Mutating a minibinder against a PqqD family protein

The starting design was a minibinder of 67 residues in three helices, and it sat with its second helix laid across a largely helical face of the target, a PqqD family protein. Every structure and every effect on binding described here was computed, and none was measured.

Target sequence: MSKVVDITDKLNFEESPKLVIRGELYTVNDSAEAMLKMMAYFDDQPTAKTVVEVYEILFSEEDRNRINALKLNFQDLTTIIKAAMDLVRGADDDEESPS

Starting binder: QRERERRRRRRSFFSRRIYRRWKLFILEALREALREMMEANGSDEESEEMERELEREIEELEREEQQ

Predicted complex (target, then binder):
Amino acid sequence: MSKVVDITDKLNFEESPKLVIRGELYTVNDSAEAMLKMMAYFDDQPTAKTVVEVYEILFSEEDRNRINALKLNFQDLTTIIKAAMDLVRGADDDEESPS
Amino acid sequence: QRERERRRRRRSFFSRRIYRRWKLFILEALREALREMMEANGSDEESEEMERELEREIEELEREEQQ
């Protein structure tokens, strides 16, 4: 008899947030894995290469291919990464906690 | 009240400090990349406005850290 434990009810299974660009959906990787991968870079001085790594952590290869096909300039890419960053915590724009 | 807030924030199981450092790191990386692009290719009004926006966001996060 093998020990089998079903932990489904102990997990939250929250859906990942999405961005809309020209009517298409792009999923932002807000998983614990994504955060842990990003934390591996905290000791490094951020550079332009760091932006590429952040972009690769936040978006799947499939979604990055679709974004890259839009041939956006760097300002547009910055806007996309910032929007994704703000979604990772779930819009921590201050729910009224302390009062 | 605060315990209910903590439950509503369950998907944010890392501390608020870690999330703030995470965001700050991303914004600083974007700022440095933007500055490198502007040095290499020249700046325009859109790039300069983006840099100012990034600076404002970085300063805001740094102020929040000091609270």

Along that second helix, the binder's W22, F25 and I26 covered a patch rich in methionines and aromatic rings, including target M35, M38, Y41, F42 and M85. Farther on, binder L30 and A33 rested against target A48, V51, F74, T78 and I81. The third helix offered E53 and E57 to the target's K82, while R11 in the arginine-rich first helix paired with the target's E14. Each mutant was made from the best design so far, the incumbent, and compared with it.

1. R to Y at position 10 was computed to be neutral. This arginine in the first helix had only grazed target N12, and the tyrosine found no lasting partner, so little was given up or gained. The starting design remained the incumbent.

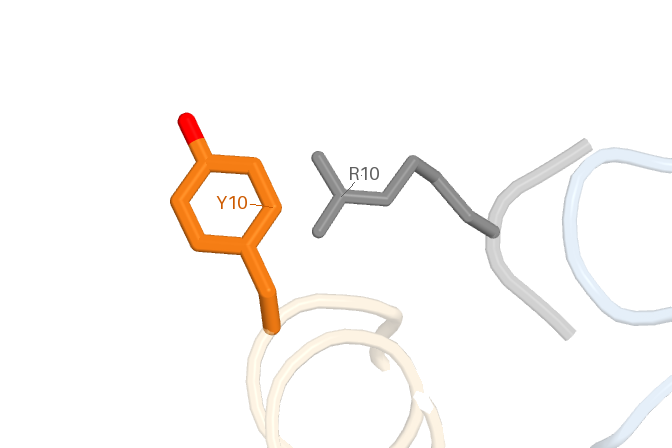
R to Y at position 10, with the old binder laid onto the new pose; old side chains are gray, new ones orange and target residues blue, though none is near enough to appear here. Each close-up shows one of several predicted models, with close polar atoms joined by dashes; the text counts only contacts that most of the models share.

2. R to Y at position 11 with L to E at position 30 was computed to be strongly unfavorable. R11 had formed a salt bridge with target E14, and L30 had nestled against target V51, T78 and I81. The mutant could not be placed reliably, so its contacts were unknown. Burying a carboxylate in a mostly nonpolar site was a plausible cause, although the two mutations were not separated.

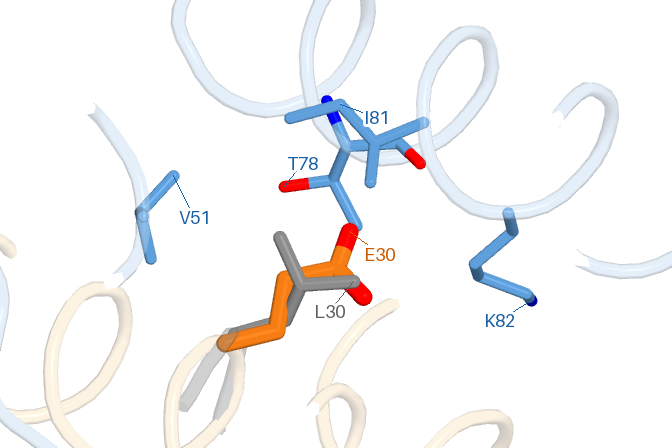
L to E at position 30, with the mutant laid onto the earlier design's pose beside target V51, T78, I81 and K82.

3. F to L at position 14 and L to H at position 27 were together computed to be favorable, and this mutant became the incumbent. In the binder's loop, F14 had leaned on target A32 and M35, whereas leucine held no stable contact. In the second helix, position 27 exchanged target M85 for a light touch on K82. Binder Y19 now reached M85 and binder E36 reached target A48, while some contacts disappeared, including the salt bridge from binder E53. The gain may have come from this resettling, but neither mutation could be credited alone.

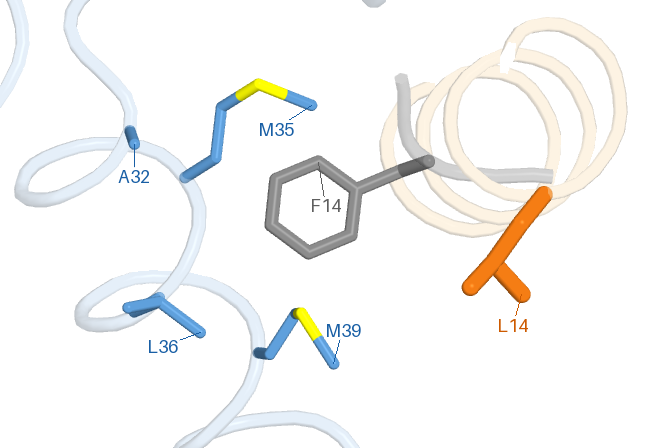
F to L at position 14, with target A32, M35, L36 and M39.

4. For R to Y at position 8, the computed effect was negligible. The arginine had brushed target N12 and E14 from the first helix, and the tyrosine engaged nothing consistently, which suggested that those glancing contacts were worth little.

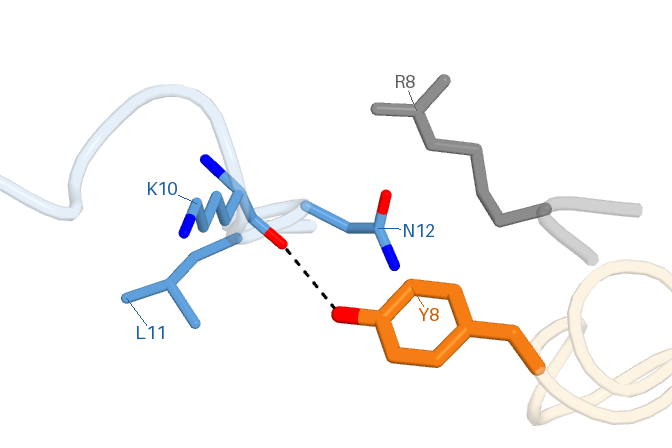
R to Y at position 8, with the old binder laid onto the new pose near target K10, L11 and N12.

5. R to M at position 4 was also computed to be neutral. Neither side chain kept in touch with the target from this early part of the first helix. Binder W22 regained a contact with target L58, to no evident benefit, and the incumbent stayed.

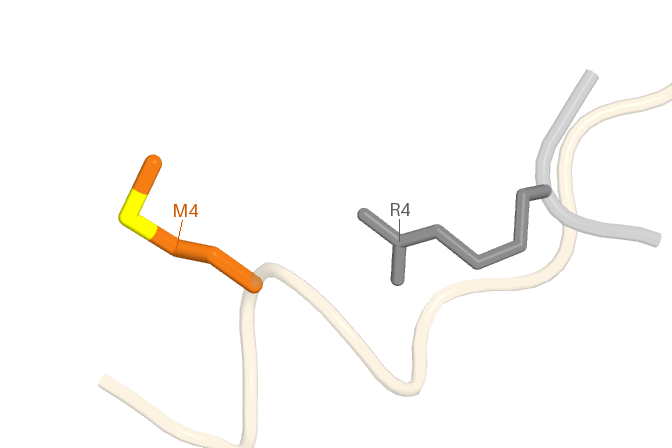
R to M at position 4, with the old binder laid onto the new pose and no target residue in range.

6. This mutant combined R to A at position 8, R to Y at position 10, F to L at position 25 and E to I at position 53, and the set was computed to be neutral. Leucine kept the phenylalanine's contacts with target Y41, F42 and P46 but fell short of T50. Positions 8 and 10 let go of the target, and position 53 was free before and after. A smaller nonpolar residue thus seemed tolerable at position 25, at least in this company. None of the mutations was kept.

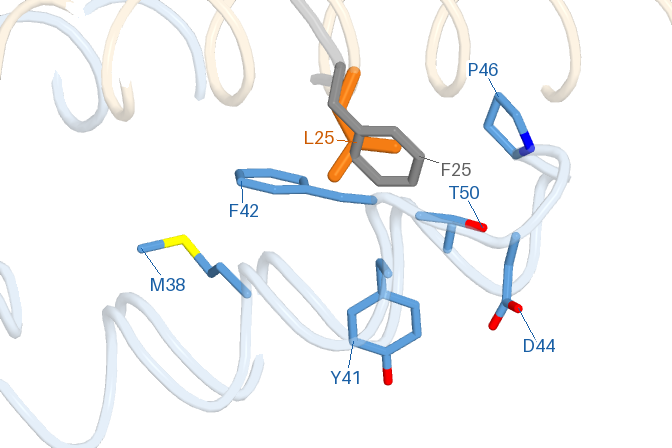
F to L at position 25, with target M38, Y41, F42, D44, P46 and T50.

7. Pairing R to V at position 7 with R to F at position 10 was computed to be unfavorable. R7 had skimmed target D94 and R10 had lain against target A91. Neither replacement held a contact, and binder Y19 lost target M85. Removing positive charge near the target's acidic tail may have contributed, though the previous mutant had also shed two arginines without a net cost.

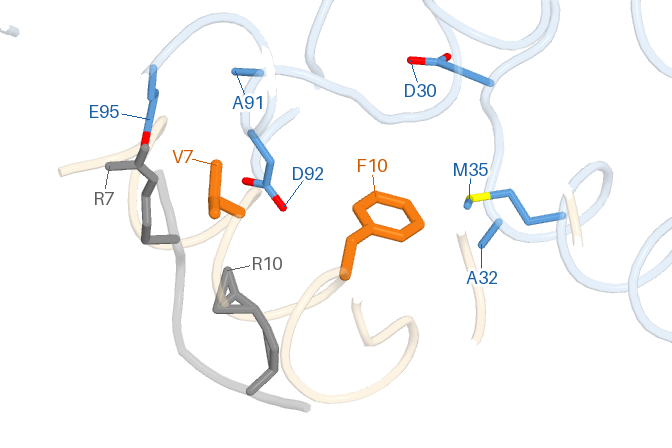
R to F at position 10 and R to V at position 7, with the old binder laid onto the new pose near target D30, A32, M35, A91, D92 and E95.

8. On its own, R to F at position 7 made no appreciable computed difference. The faint contact with target D94 vanished, and binder R16 came close to the similarly charged R89 of the target. An arginine at position 7 therefore appeared dispensable.

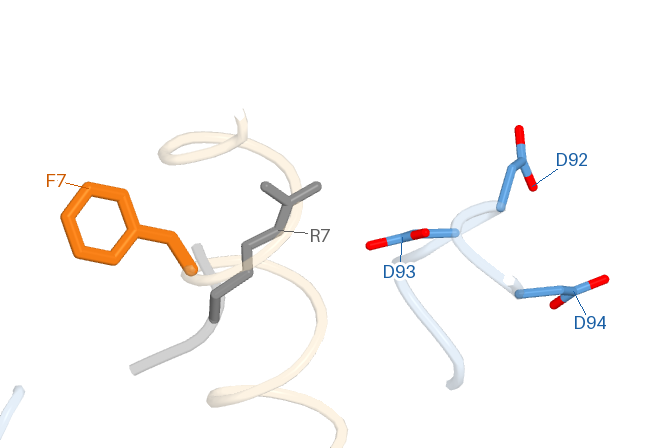
R to F at position 7, with target D92, D93 and D94.

9. A to E at position 33 was computed to be highly unfavorable. The alanine's methyl group, on the second helix, had fitted among target A48, V51 and F74. Glutamate had the same neighbors, but it brought extra length and a charge into a nonpolar space, and binder F25 lost target F42. The site probably suited neither the bulk nor the charge.

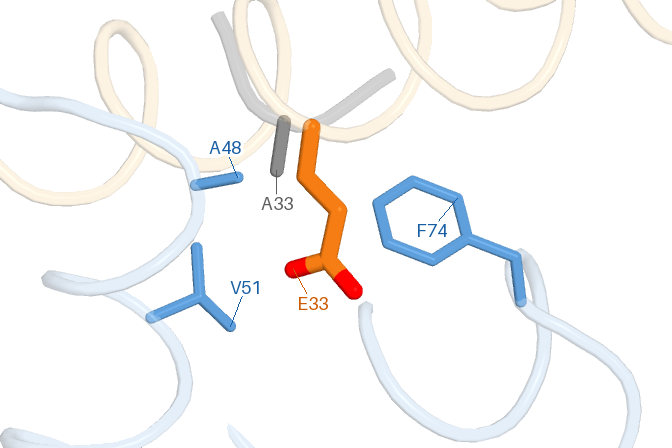
A to E at position 33, with target A48, V51 and F74.

10. R to Y at position 7, R to M at position 8, R to H at position 11 and E to D at position 57 were jointly computed to be unfavorable. The arginines' light contacts were lost, while the shorter aspartate preserved the salt bridge to target K82. The binder moved, with its Y19 trading target M85 for M35 and its E36 leaving target A48. The cost could not be assigned to any one mutation.

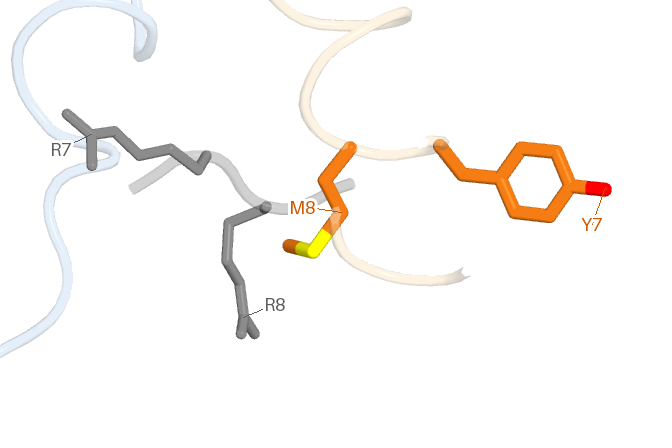
R to Y at position 7 and R to M at position 8, with the old binder laid onto the new pose and no target residue close enough to draw.

11. E to V at position 36 with M to L at position 50 came out neutral in the computation. Valine could not make the glutamate's hydrogen bond to the backbone of target A48, while leucine in the third helix covered target F74, Q75 and T78 as methionine had. In the shifted pose, binder E53 paired with target K82, but binder Y19 and F25 lost some packing. Gains and losses may have canceled, and the incumbent was retained.

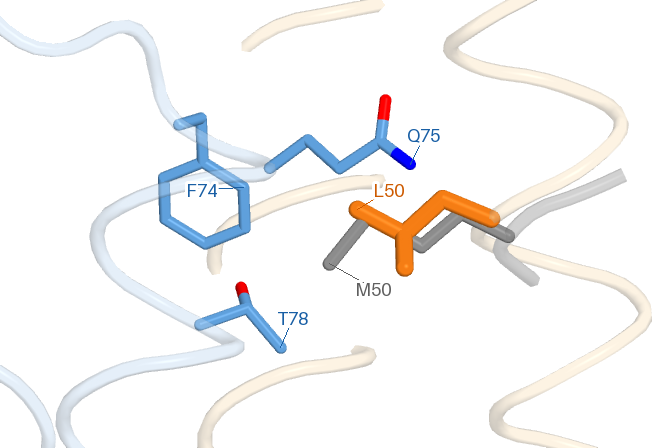
M to L at position 50, with target F74, Q75 and T78.

12. W to M at position 22 was computed to be favorable, giving a new incumbent. Tryptophan had contacted target M35, M38, F42, M85 and V88 from the second helix. Methionine gave up V88, added M39 and kept the rest, and the binder settled into a different pose. A flexible, nonpolar chain probably fitted among the target's own methionines more easily than a broad, rigid indole ring.

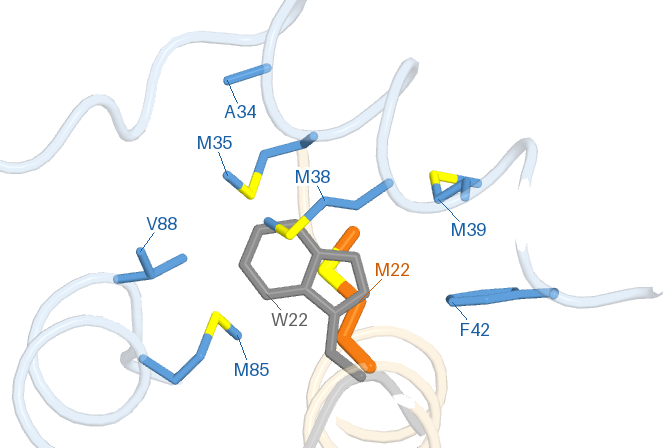
W to M at position 22, with target A34, M35, M38, M39, F42, M85 and V88.

13. The computed effect of R to I at position 10 was unfavorable. In the incumbent's new pose, R10 had formed a salt bridge with target D94. Isoleucine offered nothing in its place, and binder M22 also lost target M38. The arginine's value seemed to depend on context, since it had lacked this bridge in the designs where tyrosine was tolerated.

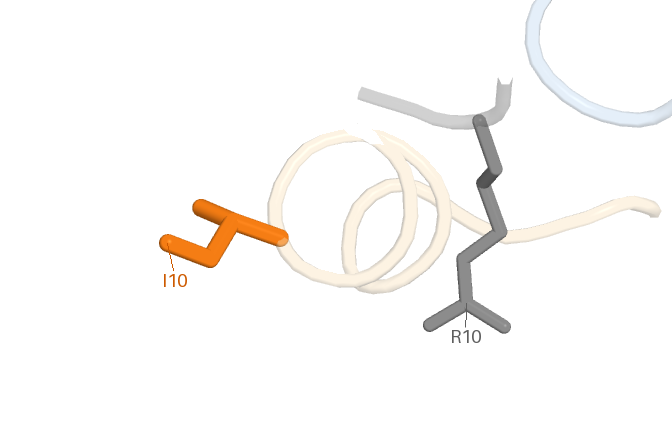
R to I at position 10, with the old binder laid onto the new pose and no target residue nearby.

14. I to T at position 18, M to L at position 50, E to D at position 55 and E to M at position 64 were computed to be favorable as a group, and all passed into the incumbent. Threonine still lay against target M39 and F42, and leucine kept target F74 and Q75 while releasing T78. Positions 55 and 64 had no regular partner before or after. Elsewhere, binder L30 moved from target K82 to I81, and binder E53 formed a salt bridge with K82. That gave the leucine a nonpolar neighbor and the lysine an acidic one, which may have helped, but the responsible mutation was not isolated.

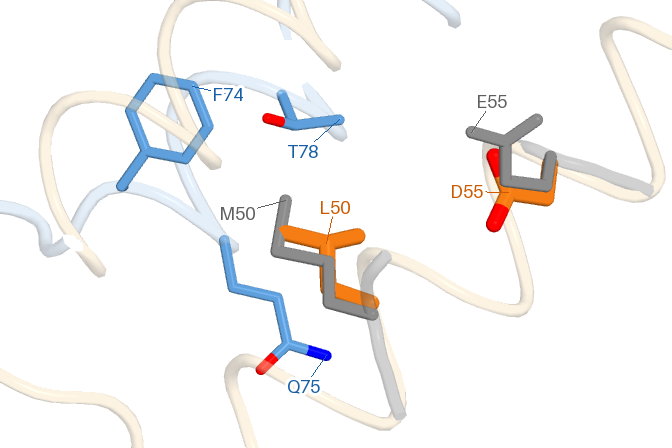
M to L at position 50 and E to D at position 55, with target F74, Q75 and T78.

15. E to M at position 65 was computed to be neutral and was not carried forward. Near the end of the third helix, neither residue engaged the target. Binder F25 slipped off target F42 without a noticeable penalty.

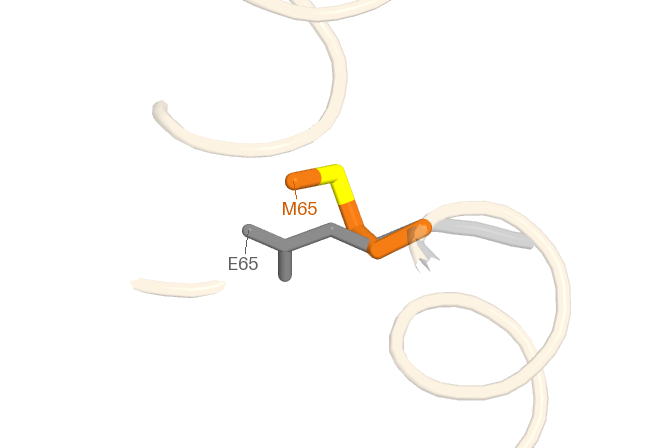
E to M at position 65, with no target residue close enough to draw.

16. Combining R to Y at position 6, I to V at position 26, A to L at position 33 and L to Y at position 54 was computed to be strongly unfavorable. Position 6 lost a slight touch on target E95, valine kept target V54 and M85, and Y54 even gained packing on target F74 and a hydrogen bond to T78. L33, however, had to fit where alanine had sat, and binder E53 lost its salt bridge. Given the earlier glutamate result, crowding at position 33 was the leading suspect, though an unproven one.

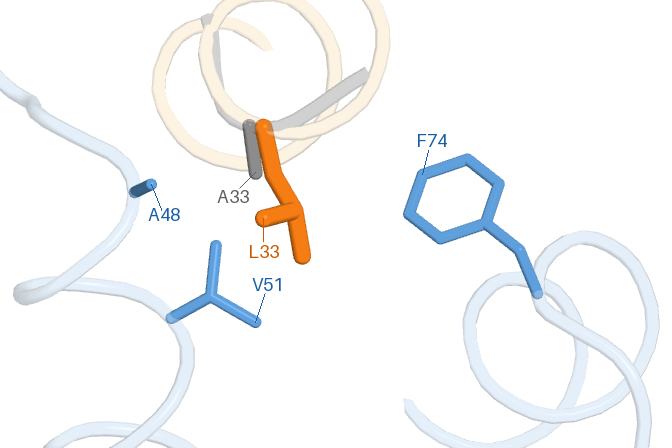
A to L at position 33, with target A48, V51 and F74.

17. For F to A at position 13, M to A at position 22, L to M at position 30 and A to L at position 33, the computed outcome was again very unfavorable. Position 13 had no lasting contact either way. A22 reached only target F42, leaving M35, M38 and M85, while M30 kept the leucine's partners and added target K82. L33 still faced target A48, V51 and F74. The binder shifted, and its Y19 lost both packing and a backbone hydrogen bond at target M85. Underfilling one site while overfilling another was a reasonable reading.

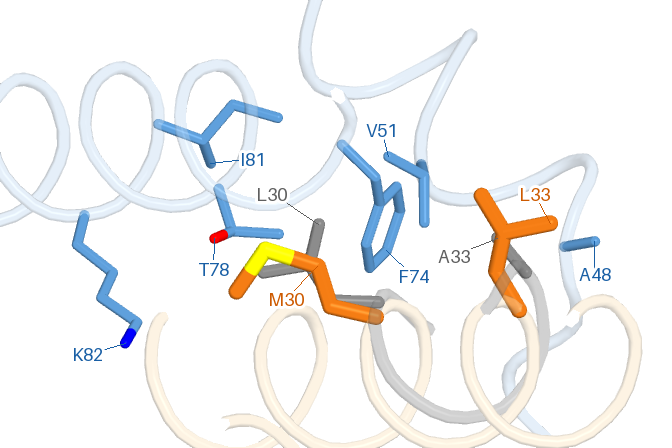
L to M at position 30 and A to L at position 33, with target A48, V51, F74, T78, I81 and K82.

18. L to F at position 14, which restored the starting residue, was computed to be unfavorable. By now the loop leucine rested on target M35. Phenylalanine reached L36 and M39 as well, and binder R11 gained a salt bridge with target D93, so the contacts did not explain the loss. The single mutation did show a predicted preference for leucine in this background.

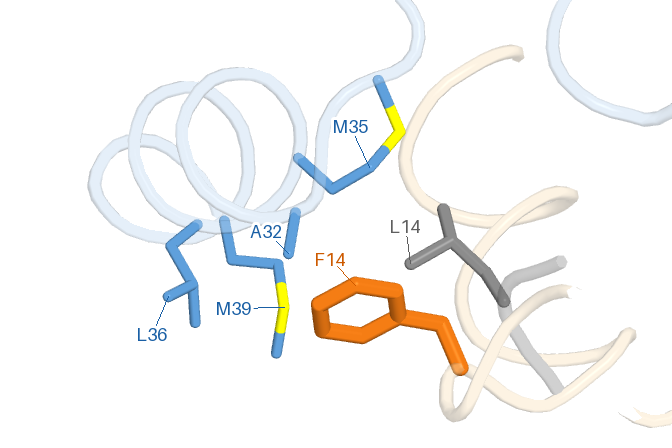
L to F at position 14, with target A32, M35, L36 and M39.

19. F to Y at position 25 was computed to be neutral. The ring kept target Y41, F42, P46 and T50, and the tyrosine added hydrogen bonds to the backbone of target Y41 and D44. Such bonds often merely replace those made with water, which may be why the incumbent was not displaced.

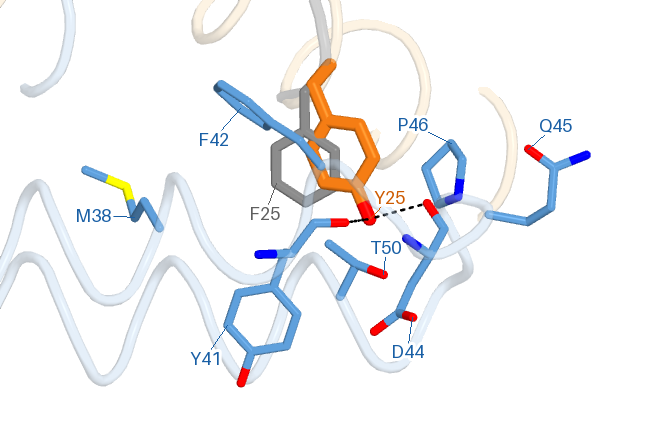
F to Y at position 25, with target M38, Y41, F42, D44, Q45, P46 and T50.

The best design overall was mutant 14, which differed from the start by carrying L14, T18, M22, H27, L50, D55 and M64. Its binding was computed to be far more favorable than that of the starting design, and its interface was predicted with confidence.

Final binder: QRERERRRRRRSFLSRRTYRRMKLFIHEALREALREMMEANGSDEESEELERELDREIEELERMEQQ

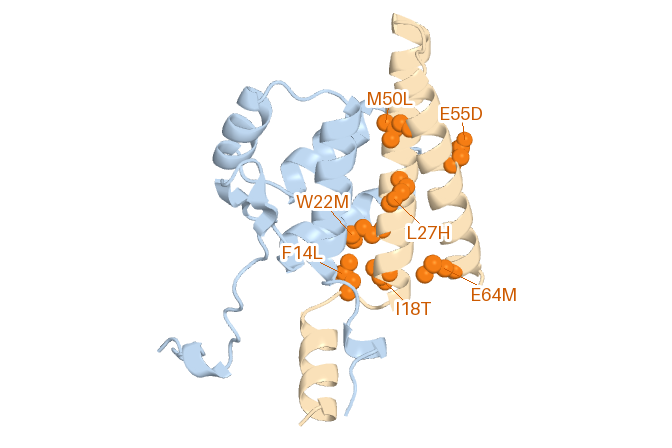
The whole final complex, with the target in pale blue, the binder in pale orange and the side chains that differ from the start as orange spheres.

What the predictions favored against this target was a helix with a nonpolar face matched in size to each site. Binder position 22 did best with flexible methionine among the target's methionines. Position 25 accepted phenylalanine, tyrosine or, in a combined mutant, leucine beside target Y41 and F42. Binder Y19 and I26 covered target M85, L30 met target V51, T78 and I81, and a small alanine at position 33 fitted against target A48, V51 and F74. Binder L34, M37 and L50 also gathered around F74.

Around that core, the predictions favored leucine over phenylalanine at binder position 14, and arginine at position 10 when it could reach the acidic tail. The best design also paired binder E53 and E57 with target K82, and binder K23 with target D86. The changes to avoid were a larger or charged residue at position 33 and, on the less direct evidence of combined mutants, a charge at position 30 or a very small residue at position 22. Swapping the first helix's arginines for aromatic or nonpolar residues never improved predicted binding, and added contacts were no guarantee of a gain.